The target was a bacterial type II toxin-antitoxin system HicB family antitoxin.

Target sequence: MRNYQFTVIVQQDEEGNYLAICPALQGCYAEGETPEEALGYLREVIQLHIEDRQARQEPIYEELFSQRLDIAA

Starting minibinder: MSKLEELKKIVKEFASKLGVPLSEFKEQFSNISKIKKVTEEDIDELIKLLKYAYEKVKKAKSPSEKKSLERILFRQLALAFKFLEKLEQ

A model of the two together, with the target as the first chain:
């Protein structure tokens, strides 16, 4: 079984669209009109990145953990 | 900038093969211009992904699979186009 877990980030732009990012995979971005749509497209792109790297026998590195930090500024 | 020139050639070639004018990409990925850094690794991996996705389109086993893969390829070509715009100012 080859299940991968990735942290993803969703950002909203000034125009109301959403950019979804998979930081563990370079070049892995998707955009949608809602967070759910952006994440759905990102899942498709992540799958393609995994398949491509597996076909090239390249390693896939997952992050060890992720954490949100509160910073007073 | 051999990676940037390679990406330019790929975007033009694959968009042509899909029958999509480059102007269709201008409305995509409005947020990408706000990313402070597009790395050489981002470009390199996107080139590899585009080539892989294009081969999958050519090898699609059904019309519905082909259409799904072409939709994905379109969005990734739009991403590549926006990376090129950002790096060229």
């Amino acid at each position: 079984m080859r299940n991968y877990q990735f942290t993803v980030i969703v950002q909203q732009d000034e125009e109301g669209n959403y950019l979804a990012i998979c930081p563990a995979l370079q070049g892995c971005y998707a955009e949608g009109e809602t967070p759910e749509e952006a994440l759905g497209y990102l899942r498709e792109v992540i799958q393609l990145h995994i398949e491509d790297r597996q076909a090239r026998q390249e390693p896939i590195y997952e992050e060890l953990f992720s954490q949100r930090l509160d910073i007073a500024a | 900038m051999s990676k940037l020139e390679e990406l330019k050639k790929i975007v033009k070639e694959f968009a042509s093969k899909l029958g999509v004018p480059l102007s269709e990409f201008k409305e995509q990925f409005s947020n990408i211009s706000k990313i402070k850094k597009v790395t050489e690794e981002d470009i390199d991996e996107l080139i590899k992904l585009l080539k892989y996705a294009y081969e999958k389109v050519k090898k699609a086993k059904s019309p519905s699979e082909k259409k799904s893969l072409e939709r994905i390829l379109f969005r990734q070509l739009a991403l590549a186009f926006k990376f090129l715009e950002k790096l060229e100012q």

All structures and binding outcomes here were computed rather than measured.

## Round 1: N31E and R75V

In the N31E/R75V variant, predicted recognition of the target was far poorer than in the starting design. Binder N31 had rested against target D13 and L19; glutamate left L19 and approached the like-charged E14. On the binder's fifth helix, valine lost R75's hydrogen bond and packing with target Y41. Either substitution could have been responsible.

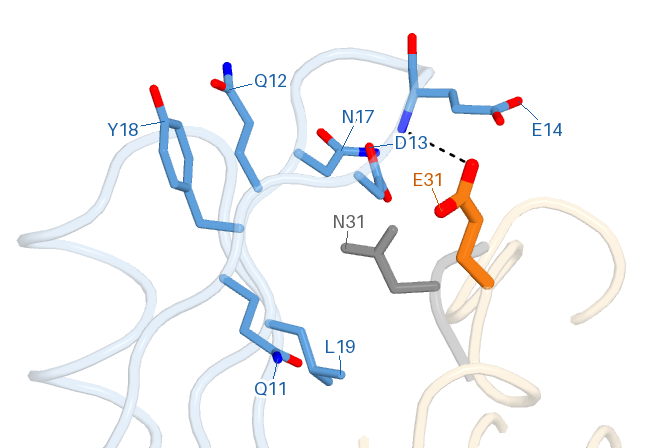
N31E near target D13, E14 and L19, with the old side chain gray, the new one orange and target residues blue. These views use one predicted model apiece and draw its polar contacts as dashes; the discussion ignores those that don't recur across predictions.

## Round 2: K48Y

With K48Y, predicted binding went up. The lysine, on the binder's fourth helix, had placed a positive charge beside target R56. Tyrosine kept the contact without the repulsion, and aromatic rings generally pair well with arginine. This became the current lead.

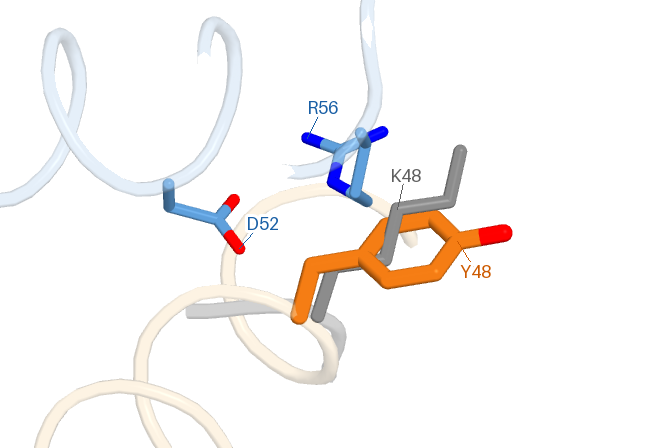
K48Y beside target D52 and R56.

## Round 3: K34R and R75W

Set against the current lead, K34R/R75W was a much weaker binder in the model. Neither lysine nor arginine at binder position 34 engaged the target steadily, while tryptophan at 75 lost Y41 and found no lasting replacement. That made R75W the likelier culprit, though it was not tested alone.

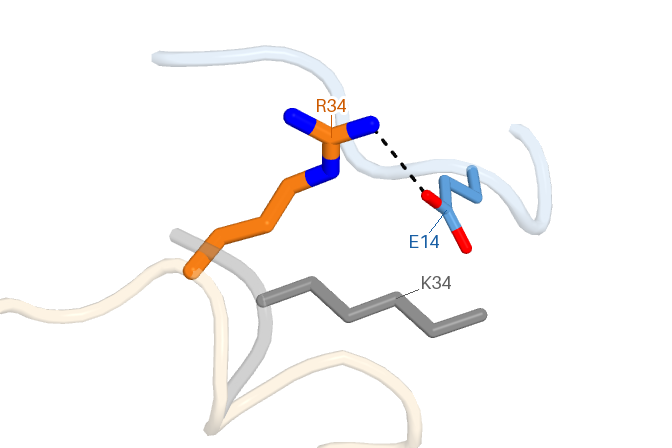
K34R with target E14.

## Round 4: Y52F

Think of Y52F as roughly neutral for predicted binding. Binder Y52 had lain across target L48, E51 and D52, hydrogen-bonding to E51. Phenylalanine gave up that bond, kept the packing and reached A55, suggesting that the ring mattered more than its hydroxyl. The lead kept tyrosine.

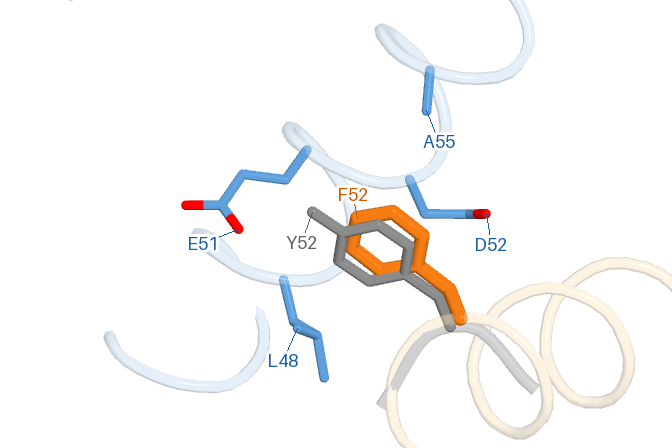
Y52F against target L48, E51, D52 and A55.

## Round 5: L46V and Y52E

Given L46V and Y52E, the model expected greatly diminished binding and could not place the binder reliably. Binder L46 had only grazed target G27. Glutamate at 52 would have brought negative charge toward target E51 and D52, a plausible but unisolated cause.

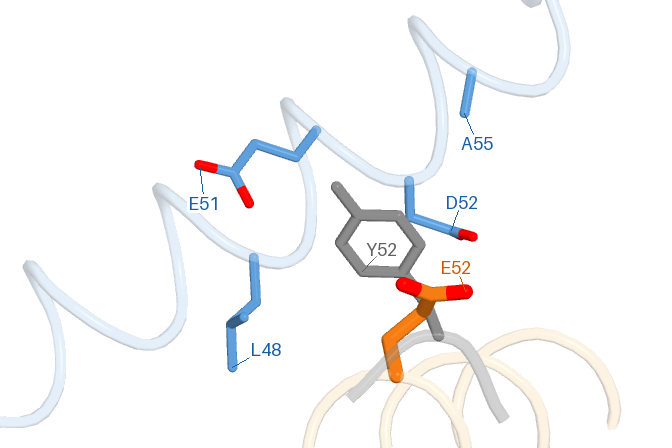
Y52E with target L48, E51, D52 and A55.

## Round 6: L49N

In the L49N variant, predicted recognition was far poorer than in the current lead, and the binder's placement was again uncertain. Its leucine had nestled against L48 and H49 on the target's helix. A shorter, polar asparagine probably could not supply that hydrophobic contact.

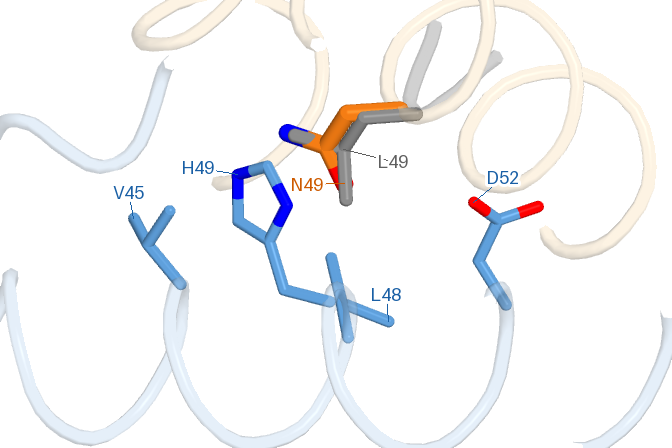
L49N, overlaid on the earlier design's pose, near target V45, L48, H49 and D52.

## Round 7: R75H

With R75H, predicted binding stayed about level. Histidine lost arginine's hydrogen bond to target Y41 but still leaned on that ring, also touching A30 and bonding to the backbone of target E31. Those contacts may have compensated. The lead retained arginine.

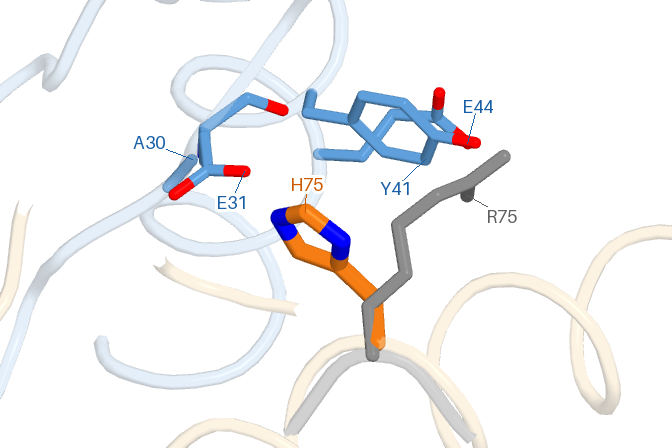
R75H among target A30, E31, Y41 and E44.

## Round 8: Y52Q

Against the current lead, Y52Q was predicted to be a much weaker binder. Glutamine merely brushed target D52 and A55, abandoning tyrosine's contacts with L48 and E51. Elsewhere, binder E45 lost its salt bridge to target R53. Together with Y52F, this pointed to a need for a broad, flat side chain.

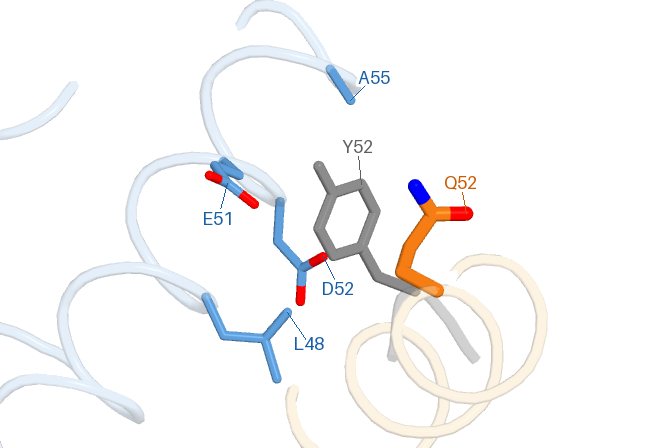
Y52Q facing target L48, E51, D52 and A55.

## Round 9: Y48W

Y48W amounted to a neutral substitution for predicted binding. Tryptophan lay against target R56 as tyrosine had, so the larger ring apparently added little. Tyrosine stayed.

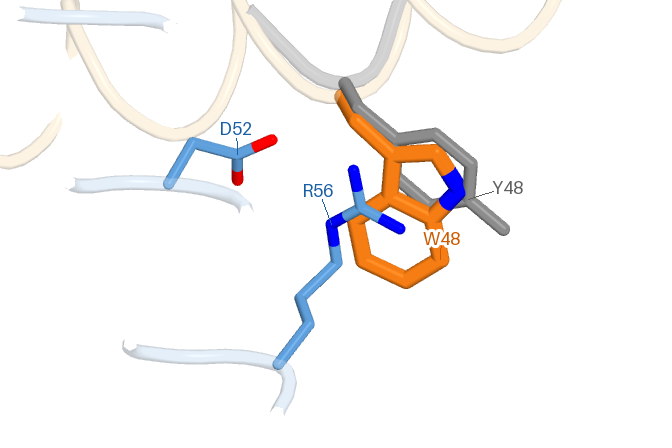
Y48W beside target D52 and R56.

## Round 10: Q76L

Given Q76L, the expected binding was sharply diminished. Binder Q76 had touched target V45 and hydrogen-bonded to the backbone of Y29, on a target strand. Leucine preserved only the V45 contact, and binder I35 also parted from target L19. A nonpolar side chain may have sat poorly beside that polar backbone.

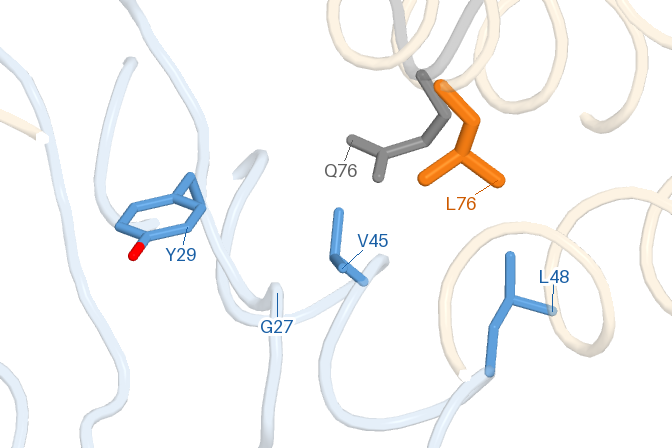
Q76L near target G27, Y29, V45 and L48.

## Round 11: K34L and D42E

In the K34L/D42E variant, predicted recognition improved over the current lead. Where lysine had made no lasting contact, binder L34 covered target Q11, D13 and L19. At binder position 42, the longer glutamate traded a hydrogen bond to target G27's backbone for one to Y29, while touching Q26, G27 and Y29. Both broadened the interface, so the credit could not be divided, and both were carried forward.

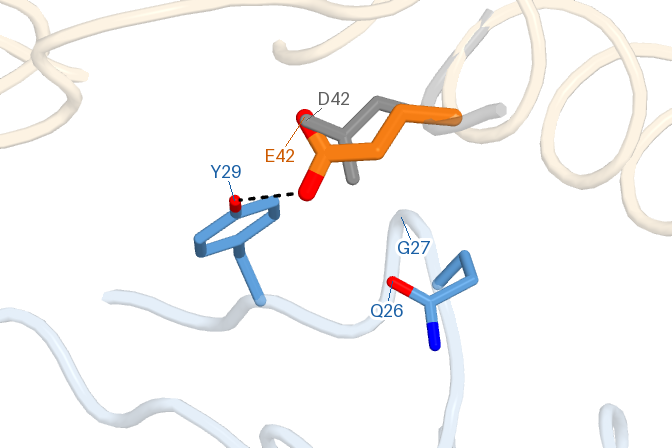
D42E beside target Q26, G27 and Y29.

## Round 12: Y48I

With Y48I, predicted binding fell steeply. Isoleucine still touched target R56, so the local contacts did not explain the drop, although binder Y52 and Q76 lost their hydrogen bonds. Since tyrosine and tryptophan both served, an aromatic face probably suited the arginine better than a branched aliphatic group.

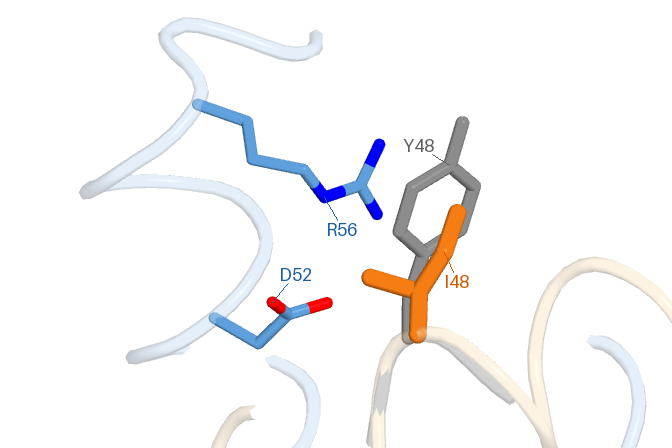
Y48I beside target D52 and R56.

## Round 13: Y52F

Set against the updated lead, Y52F was again a roughly equivalent binder in the model, and was not adopted. The ring kept its packing and added target A55 while losing the bond to E51. Binder Q76's backbone hydrogen bond also disappeared, so losing that bond did not always carry a penalty.

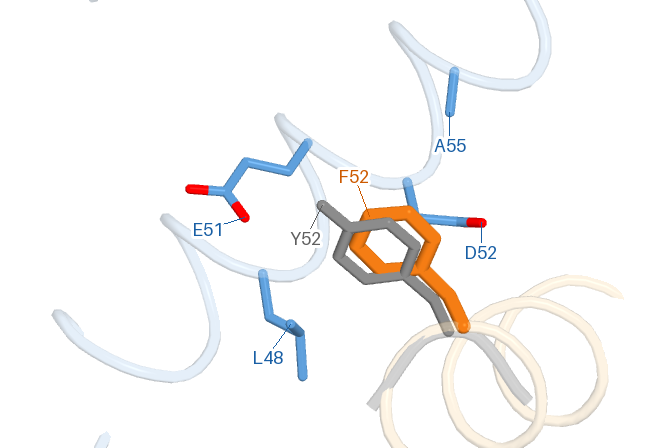
Y52F against target L48, E51, D52 and A55.

## Round 14: Y52R and R75S

Y52R with R75S was a major downgrade to predicted binding. Binder R52 kept tyrosine's packing partners and exchanged the E51 hydrogen bond for a salt bridge with target D52. Serine, however, lost R75's hold on target Y41 and its salt bridge to E44. The new charge pair did not rescue the combination, and neither substitution was isolated.

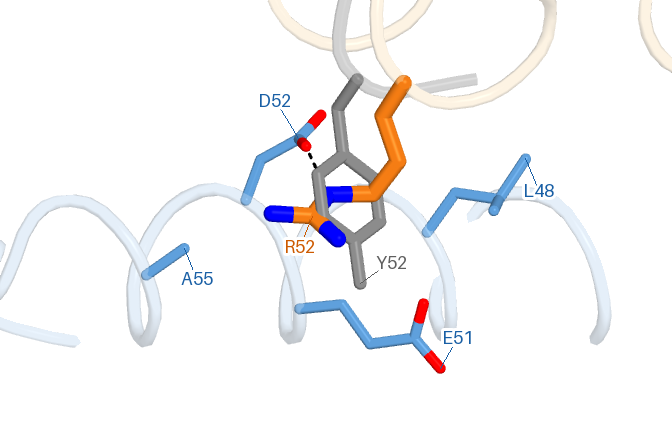
Y52R facing target L48, E51, D52 and A55.

## Round 15: N31S

Given N31S, the model expected improved binding. On the binder's third helix, serine kept asparagine's contacts with target D13 and L19 and gave up a hydrogen bond to Y18's backbone. It gained packing and hydrogen bonds with target E31, to which binder S30 also bonded. The smaller side chain may have let this segment settle against the target's strands. This became the current lead.

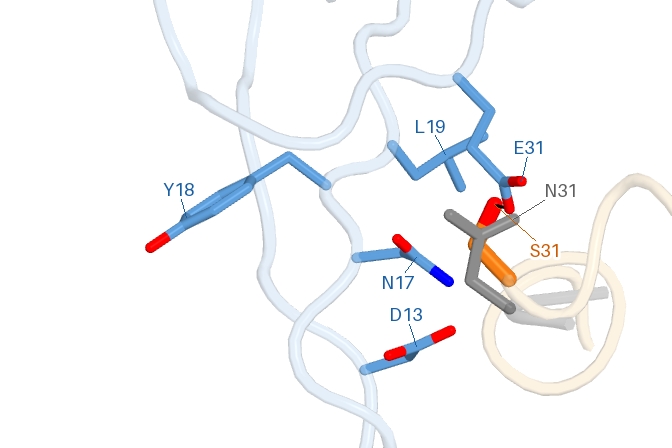
N31S among target D13, N17, Y18, L19 and E31.

## Round 16: Y52H and R75M

In the Y52H/R75M variant, predicted recognition roughly equaled that of the current lead, which stood. Histidine reproduced tyrosine's packing and its hydrogen bond to target E51. Methionine lost the salt bridge to target E44 but touched A30 and Y41. A ring at 52 and continued contact with Y41 may have been enough.

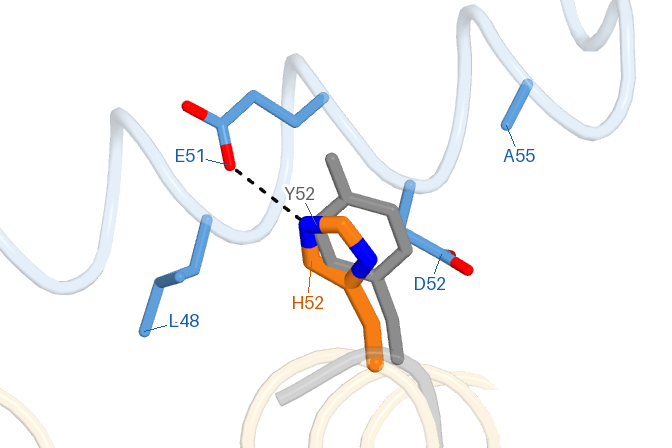
Y52H against target L48, E51, D52 and A55.

## What the target favored

The best design came from round 15 and carried N31S, K34L, D42E and K48Y. It was predicted to bind far better than the start, with a confidently modelled interface.

Final sequence: MSKLEELKKIVKEFASKLGVPLSEFKEQFSSISLIKKVTEEEIDELIYLLKYAYEKVKKAKSPSEKKSLERILFRQLALAFKFLEKLEQ

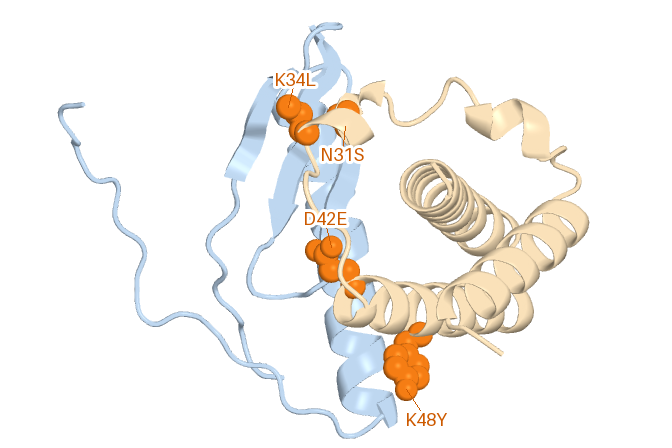
The final complex, with the target pale blue, the binder pale orange and side chains that differ from the start as orange spheres.

Along the target's helix, the predictions favored an aromatic residue at binder position 48 against R56, leucine at 49 against L48 and H49, and a ring at 52. Position 75 accepted arginine, histidine or methionine, all of which reached target Y41. Binder E45 and K56 supplied salt bridges, though neither was varied.

On the target's strands, the predictions favored a small, polar serine at binder position 31, glutamine at 76 and, as a pair, leucine at 34 and glutamate at 42. Binder F29, I35, L79 and F83, also untested, gave target Y29 hydrophobic cover.

The predictions argued against lysine or isoleucine at binder position 48, asparagine at 49, glutamine at 52 and leucine at 76. More tentatively, since these came only in pairs, they disfavored glutamate at 31, charged residues at 52, and side chains at 75 that lost touch with target Y41.